The target was the biopolymer transporter ExbD from Sphingomonadaceae, possibly just one domain of it: MAMSTGGGGEDAPLSDINTTPLVDVMLGGQCAVFWNQSRVRSQELLQLAVDKLKTEIDRQGGPNAAGLTLPEAHIRGDVNSPYRCIGGTIFTMQQAGFARVGFISEPAPAGG

The starting binder was a nanobody (VHH) of 120 residues: QVQLQESGGGLVQAGGSLRLSCAASGSISSIKTMGWYRQAPGKEREFVAGIASYDITFYADSVKGRFTISRDNDTVYLQMNSLKPEDTAVYYCAAGLKAYVFRPRDMKYWGQGTQVTVSS

Structure prediction before any mutation:
Amino acid sequence: MAMSTGGGGEDAPLSDINTTPLVDVMLGGQCAVFWNQSRVRSQELLQLAVDKLKTEIDRQGGPNAAGLTLPEAHIRGDVNSPYRCIGGTIFTMQQAGFARVGFISEPAPAGG
Amino acid sequence: QVQLQESGGGLVQAGGSLRLSCAASGSISSIKTMGWYRQAPGKEREFVAGIASYDITFYADSVKGRFTISRDNDTVYLQMNSLKPEDTAVYYCAAGLKAYVFRPRDMKYWGQGTQVTVSS
Repeated sequence: MAMSTGGGGEDAPLSDINTTPLVDVMLGGQCAVFWNQSRVRSQELLQLAVDKLKTEIDRQGGPNAAGLTLPEAHIRGDVNSPYRCIGGTIFTMQQAGFARVGFISEPAPAGG
Repeated sequence: QVQLQESGGGLVQAGGSLRLSCAASGSISSIKTMGWYRQAPGKEREFVAGIASYDITFYADSVKGRFTISRDNDTVYLQMNSLKPEDTAVYYCAAGLKAYVFRPRDMKYWGQGTQVTVSS
């Protein structure tokens, strides 16, 4: 986290301690699945999820690091996402090894 | 009901190599992680290397570049190259039921251990 106080924080942000890493997967219409704003297919999603778990564990100092917090996955679906795509995406993240996978319903893009 | 059987330990000169094997049997479909741990006299057991789903591997910093964990079906291997006297320990194979969890306290099944002695 970048410090905004000109070379030193008198108060470190508490949110840097024990924050759970999050992986966001977006669902669009017609079973579109997006990882970091790029459309991906299910095989690609599985590989990206597995690689993300490895990268995050390594970033935290390895699988035995003190205070290791495994990433959670949030699947954000727009109102037009078919239910089968939601379930398939959840299943793929669980296959990769995410212990907690949540679904978050997103409002349709604003039209008012 | 998982049984783990280690083999491959022994005495080797510094700079040498050994390959440890851990054969898993029983109800192995529930296993999510397998790993190697070691314990020198008077020290706590420490993680050496681990392998998870999709053959994702992890290594302790002290062995990176020298040890390689791999898996073939029900058997996990630890290839130990460029061995040093400080690698002397009893090496244990362990298996766990939670993805990407390798803390000794969280591993469910343990082998009986195999001695590795590296002479200087």

The site combined a helical surface of the target, running from Leu46 past Ile57, with a loop around Pro63 and a patch at Ala96 and Gly97. The binder's CDR2 lay along the helix, its CDR3 reached all three regions, and its framework Phe47 rested against the target's Pro63 and Asn64. Residues are numbered sequentially along each chain, without an antibody numbering scheme. Every structure, and every gain, loss or tie in binding, was computed rather than measured.

## Step 1: Ala99 to Thr

Changing the binder's Ala99 to Thr, in CDR3, made no appreciable difference to predicted binding. Alanine had only grazed the target's Leu70 and Gly97, and threonine grazed Gly97 alone. A position so lightly engaged apparently had room for a somewhat larger, more polar side chain but gained nothing from it. The starting design remained the running best.

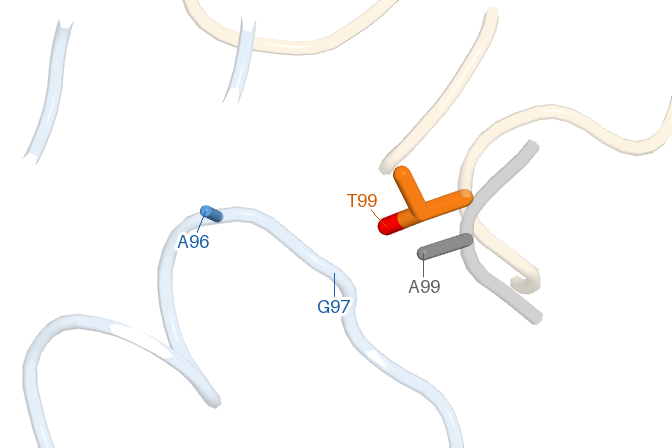
Ala99 to Thr beside the target's Ala96 and Gly97, with the old side chain gray, the new one orange and target residues blue. In every panel, a dashed line is a polar contact in that particular model; the text follows the consensus of the predictions, so the two can differ.

## Step 2: Tyr100 to Arg

The variant with Tyr100 changed to Arg had far lower predicted affinity than the running best. This CDR3 tyrosine had packed against the target's Leu53, Ile57 and Gly97 and formed a hydrogen bond to the backbone of Ala96. With arginine, no reliable bound arrangement emerged. A flexible, charged side chain was probably a poor replacement for a ring lying on nonpolar residues.

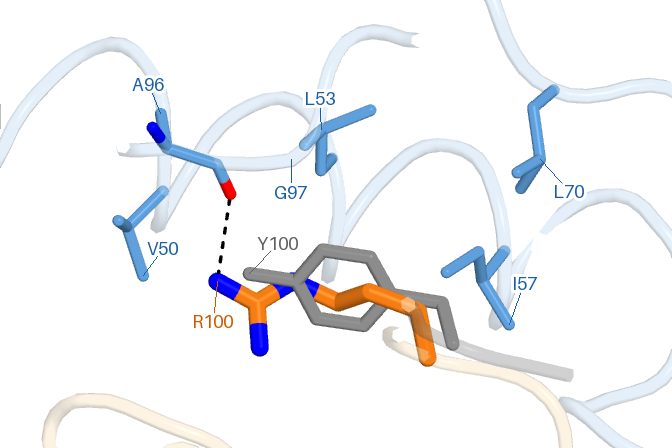
Tyr100 to Arg, with the target's Leu53, Ile57, Ala96 and Gly97.

## Step 3: Ser53 to Ile and Ala99 to Pro

For predicted binding, changing Ser53 to Ile together with Ala99 to Pro was beneficial. In CDR2, serine had made no steady contact, whereas isoleucine brushed the target's Gln95 and Ala96. Proline kept alanine's faint contact with Leu70 and Gly97.

The clearer changes lay nearby. The binder's Tyr54 gained packing on the target's Gln95, Phe102 formed a backbone-to-backbone hydrogen bond with Pro63, and Arg103 settled against Ala65. In exchange, Tyr100 lost its packing on Gly97 and Arg103 its backbone hydrogen bond to Asn64. Proline restricts the backbone and may have steadied CDR3, but neither substitution could be credited alone. Both were carried forward in the new running best.

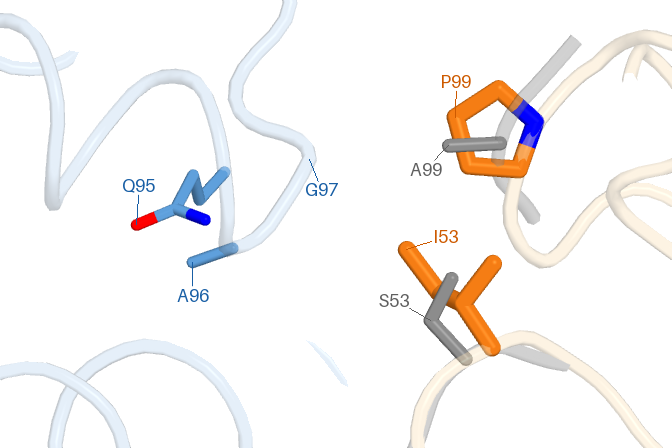
Ser53 to Ile and Ala99 to Pro, near the target's Gln95, Ala96 and Gly97.

## Step 4: Phe58 to Asp and Arg103 to Asp

When Phe58 and Arg103 both became Asp, predicted binding suffered severely. The binder's Phe58, in CDR2, had packed on the target's Lys54, Ile57 and Pro63. Arg103, in CDR3, had lain along the target's Asn64, Ala65 and Ala66, hydrogen bonding to the Ala65 backbone. The variant could not be placed with confidence. Short carboxylates would be expected to replace neither a broad ring nor a long hydrogen bond donor, though their separate costs were unknown.

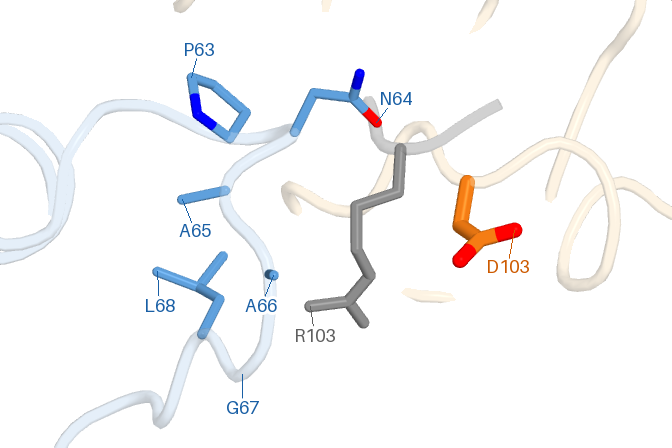
Arg103 to Asp, beside the target's loop from Pro63 to Leu68.

## Step 5: Phe58 to Val

Changing Phe58 to Val gave a much worse binder in the prediction, with no dependable pose. Valine preserved nonpolar character, so hydrophobicity alone was evidently insufficient. The ring had spanned the gap between the target's helix, at Lys54 and Ile57, and its loop, at Pro63, and valine probably lacked that reach.

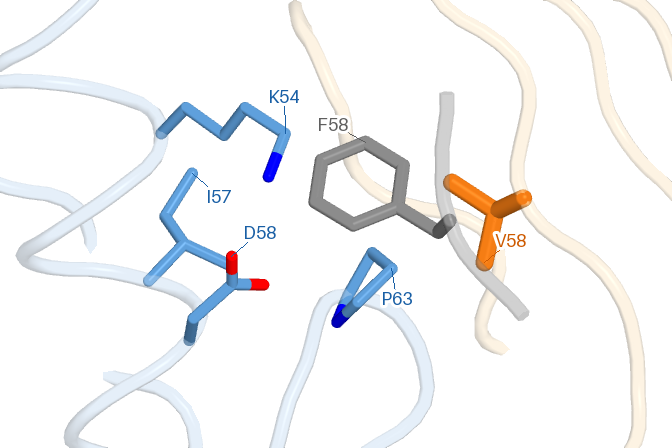
Phe58 to Val, with the target's Lys54, Ile57, Asp58 and Pro63.

## Step 6: Pro99 to Val and Tyr100 to Asp

The variant combining Pro99 to Val with Tyr100 to Asp fell far below the running best in computed affinity. No convincing complex was found. Proline had scarcely met the target, while tyrosine had covered its Leu53 and Ile57 and bonded to the Ala96 backbone. Losing the ring was the likelier cause, although this step could not separate the substitutions.

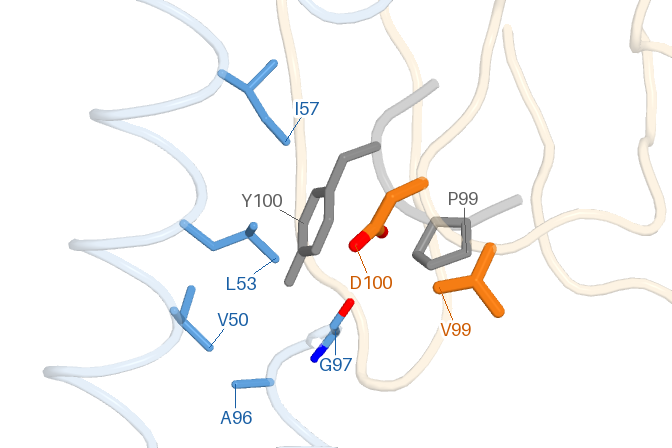
Pro99 to Val and Tyr100 to Asp, with the target's Leu53, Ile57, Ala96 and Gly97.

## Step 7: Phe102 to Trp

For modelled binding, changing Phe102 to Trp in CDR3 was harmful. Tryptophan still packed on the target's Pro63 but lost the backbone-to-backbone hydrogen bond with it. The binder's Tyr54 also lost its packing and hydrogen bond at the target's Gln95, and Arg103 its hydrogen bond to Ala65. New packing of the binder's Ile53 on Ala96 and Pro99 on Gly97 did not compensate. The larger ring may have shifted the binder enough to disturb these bonds.

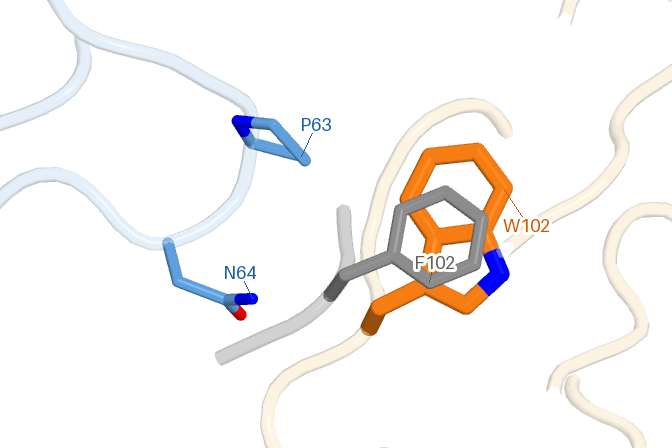
Phe102 to Trp, beside the target's Pro63 and Asn64.

## Step 8: Phe102 to Glu

With Phe102 changed to Glu, predicted binding deteriorated sharply, and the binder found no trustworthy position. Phenylalanine had offered a nonpolar face to the ring of the target's Pro63. A carboxylate there would probably have to shed water without finding a charged partner.

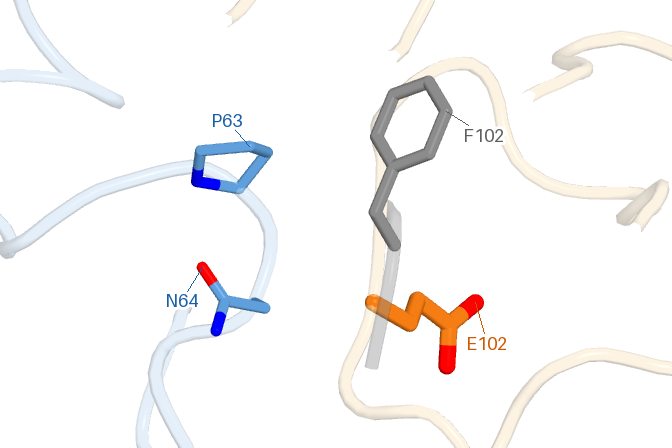
Phe102 to Glu near the target's Pro63 and Asn64, with the variant laid onto the earlier design's pose.

## Step 9: Tyr100 to Ser

Changing Tyr100 to Ser produced a far weaker predicted binder, whose placement was uncertain. Serine retained a hydroxyl but held it close to the main chain. It presumably could neither reach the backbone of the target's Ala96 nor cover Leu53 and Ile57.

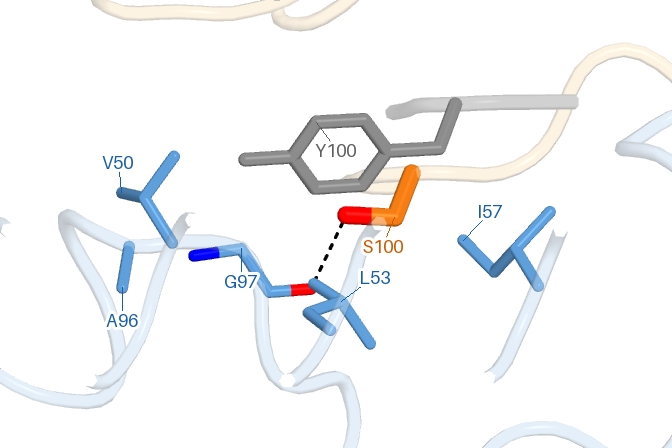
Tyr100 to Ser, with the target's Leu53, Ile57, Ala96 and Gly97.

## Step 10: Tyr100 to Asp

The variant carrying only Tyr100 to Asp had much lower expected affinity than the running best. It too lacked a credible pose, so this substitution was sufficient for a loss like that in step 6, even with Pro99 retained. Aspartate probably left the target's Leu53 and Ile57 uncovered while bringing a charge near them.

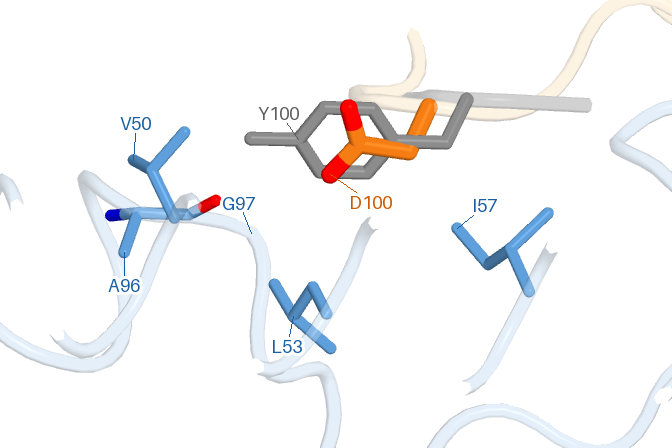
Tyr100 to Asp, with the target's Val50, Leu53, Ile57 and Ala96.

## Step 11: Tyr54 to Ser

For predicted binding, changing Tyr54 to Ser in CDR2 was very harmful. Tyrosine had packed on the target's Leu46, Val50 and Gln95 and hydrogen bonded to the Gln95 backbone. Serine bonded to the backbones of Gln95 and Ala96 but provided none of that packing. Elsewhere, the binder's Tyr100 regained Gly97 and Arg103 its backbone bond to Asn64, while Arg103 lost its packing on Ala65 and Ala66. The added hydrogen bonds seemingly could not repay the lost nonpolar contact.

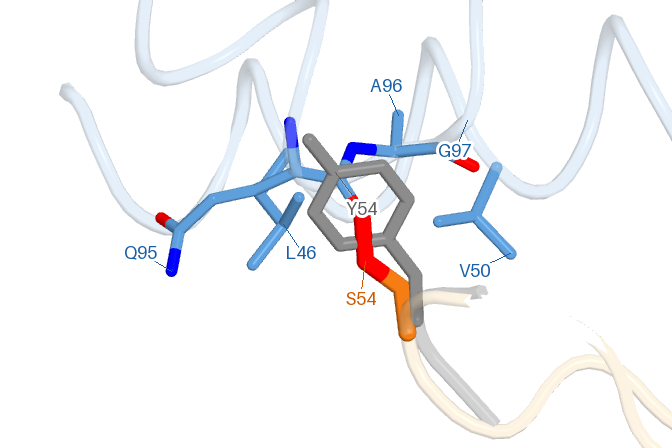
Tyr54 to Ser near the target's Leu46, Val50, Gln95 and Ala96, with the old binder laid onto the new pose.

## Step 12: Tyr54 to Gly

When Tyr54 became Gly, computed binding suffered. Glycine merely brushed the target's Gln47, giving up tyrosine's contacts with Leu46, Val50 and Gln95, although the binder's Ile53 gained packing on Ala96. This again suggested that the ring mattered. The contacts did not explain why glycine cost less than serine.

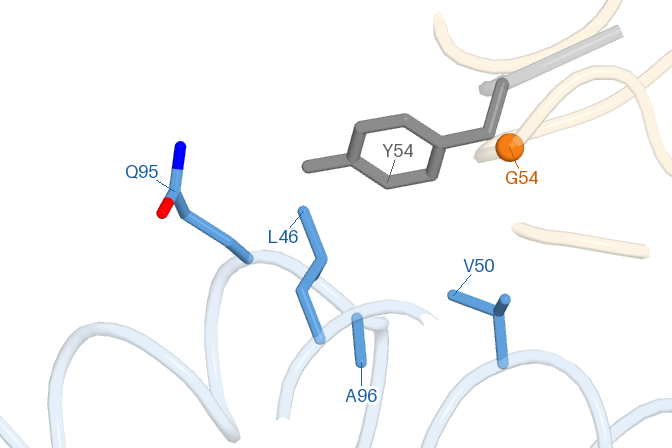
Tyr54 to Gly, with the target's Leu46, Val50, Gln95 and Ala96.

## Step 13: Phe102 to Val

Changing Phe102 to Val gave a much poorer predicted binder, with no well-defined complex. Although nonpolar, valine is short and branches next to the backbone. It may have failed to reach the target's Pro63, or disfavored the loop shape that allowed the backbone hydrogen bond.

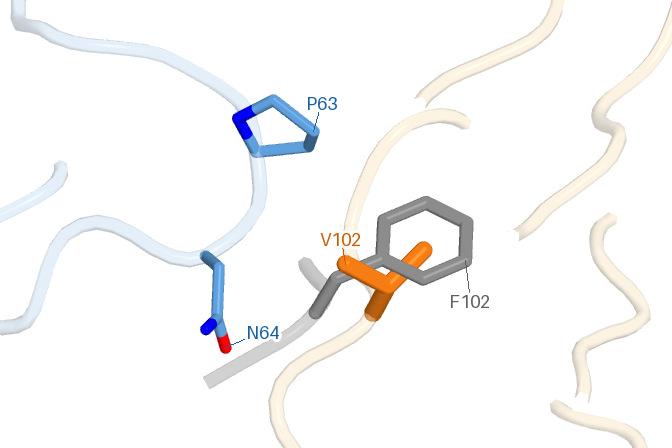
Phe102 to Val, beside the target's Pro63 and Asn64.

## Step 14: Thr57 to Trp and Phe58 to Arg

The variant with Thr57 changed to Trp and Phe58 to Arg had far lower modelled affinity than the running best. The binder's Thr57 had made a backbone hydrogen bond to the target's Lys54, and Phe58 had packed on that same lysine, Ile57 and Pro63. No reliable pose remained. Arginine may have been repelled by the lysine, or tryptophan may have crowded CDR2, but the effects could not be separated.

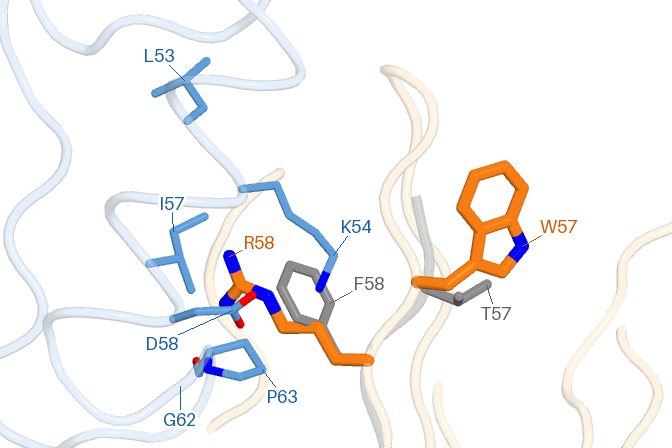
Thr57 to Trp and Phe58 to Arg near the target's Lys54, Ile57 and Pro63, with the variant laid onto the earlier design's pose.

## Step 15: Ile56 to Leu

For expected binding, changing Ile56 to Leu in CDR2 was strongly detrimental. Leucine packed on the target's Val50 and Lys54 just as isoleucine had, though the binder's Arg103 lost its packing on Ala65 and Ala66. The local contacts did not account for so large a loss. Moving the branch point away from the backbone may have altered how CDR2 sat against the helix.

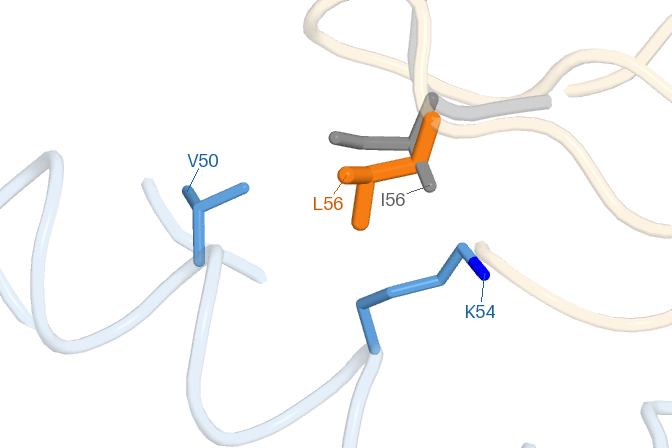
Ile56 to Leu, against the target's Val50 and Lys54.

## Step 16: Ile56 to Val

With Ile56 changed to Val, predicted binding improved. Valine kept the packing on the target's Lys54 and gave up that on Val50, so the gain did not come from added contacts. Like isoleucine and unlike leucine, valine branches at the beta carbon, which suggested that this position preferred early branching and little bulk. The variant became the running best.

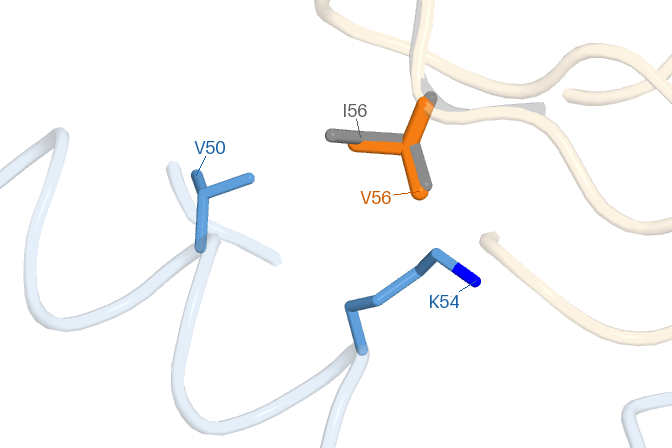
Ile56 to Val, with the target's Val50 and Lys54.

## Step 17: Phe58 to Asn

Changing Phe58 to Asn yielded a far worse binder by prediction, without a secure pose. A small polar amide presumably could not replace the ring's packing against the target's Ile57, Pro63 and the hydrocarbon stem of Lys54. As with valine, the loss occurred without any added charge.

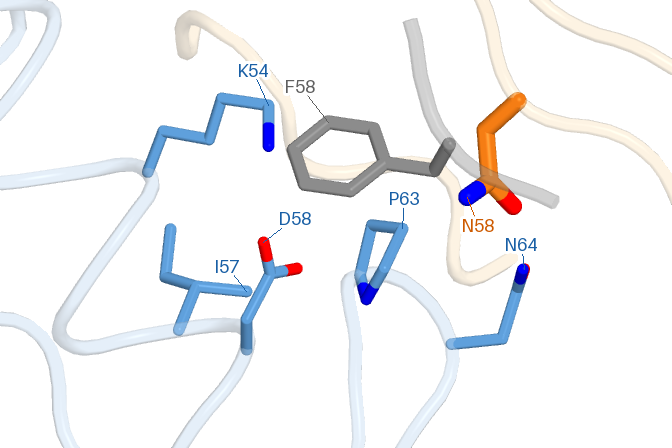
Phe58 to Asn, with the target's Lys54, Ile57, Asp58 and Pro63.

## Step 18: Phe102 to Met

The variant with Phe102 changed to Met had higher predicted affinity than the running best. Methionine preserved both the packing on the target's Pro63 and the backbone-to-backbone hydrogen bond, and the binder's Phe58 gained packing on the target's Asp58. A flexible, unbranched, nonpolar chain may have fitted the proline without tryptophan's bulk, valine's short reach or glutamate's charge. This substitution was carried forward in the new running best.

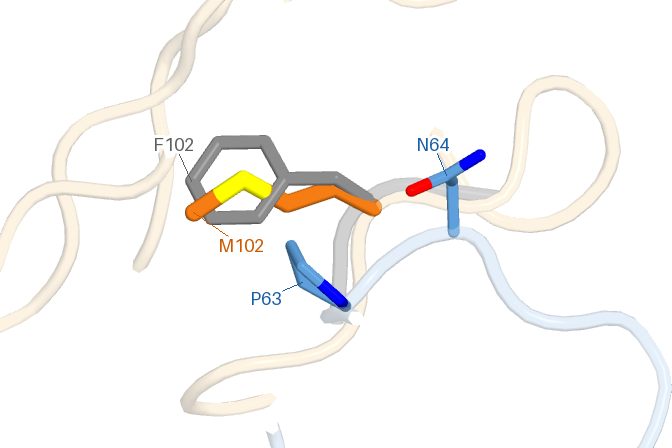
Phe102 to Met, beside the target's Pro63 and Asn64.

## Step 19: Tyr100 to Glu and Arg103 to Gln

For computed binding, changing Tyr100 to Glu along with Arg103 to Gln was severely harmful. Tyrosine had packed on the target's Leu53, Ile57 and Gly97 and bonded to the Ala96 backbone. Arginine had packed along the target's Asn64 to Ala66 and hydrogen bonded to the backbones of Ala65, Ala66 and Leu68. The variant could not be positioned reliably. Earlier steps suggested that losing the tyrosine would suffice, leaving glutamine's effect unresolved.

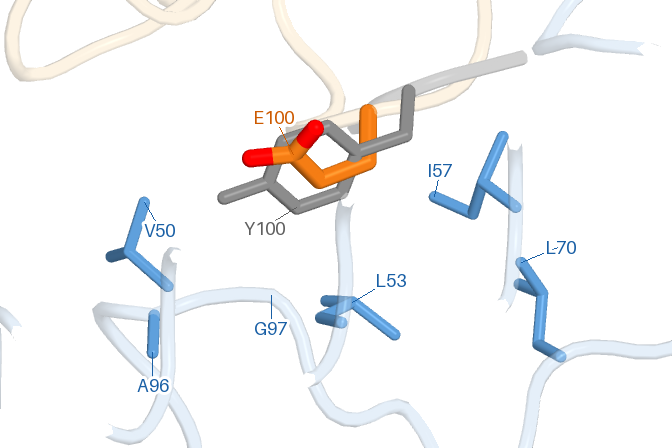
Tyr100 to Glu, with the target's Leu53, Ile57, Ala96 and Gly97.

## The final design and its target

The best design overall came from step 18 and carried Ser53 to Ile, Ile56 to Val, Ala99 to Pro and Phe102 to Met. It was predicted to bind far better than the starting nanobody, with a confidently modelled interface.

Its sequence was: QVQLQESGGGLVQAGGSLRLSCAASGSISSIKTMGWYRQAPGKEREFVAGIAIYDVTFYADSVKGRFTISRDNDTVYLQMNSLKPEDTAVYYCAAGLKPYVMRPRDMKYWGQGTQVTVSS

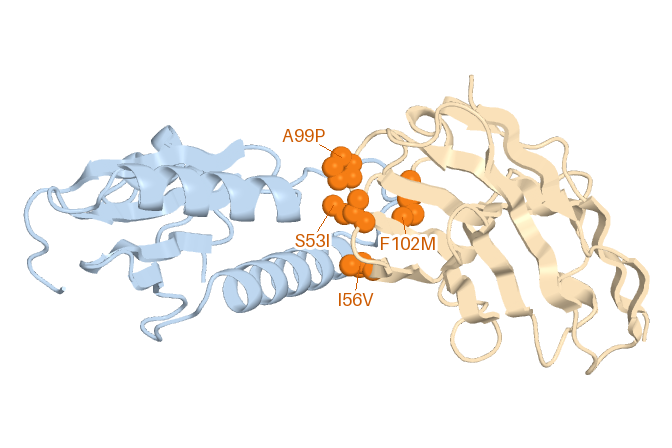
The final complex, with the target pale blue, the binder pale orange and the side chains that differ from the start as orange spheres.

The predictions favored keeping aromatic side chains at binder positions 54, 58 and 100. Tyr54 covered the target's Leu46 and Val50, Phe58 bridged its helix and Pro63, and Tyr100 covered Leu53 and Ile57. Both tyrosines also hydrogen bonded to the target's backbone, at Gln95 and Ala96 respectively. Every smaller or charged replacement tried at these positions was disfavored.

Beside those rings, shape appeared decisive. The predictions favored small, beta-branched valine at binder position 56 and flexible, nonpolar methionine at 102, with Ile53 and Pro99 supported only as a pair. The binder's Arg103 gripped the backbone of the target's loop and Thr57 bonded to its Lys54, but neither was changed alone, and framework Phe47 was never varied. The choices to avoid, by these predictions, were leucine at 56, a bulky, short or charged side chain at 102, and any trade of aromatic packing for a small polar group.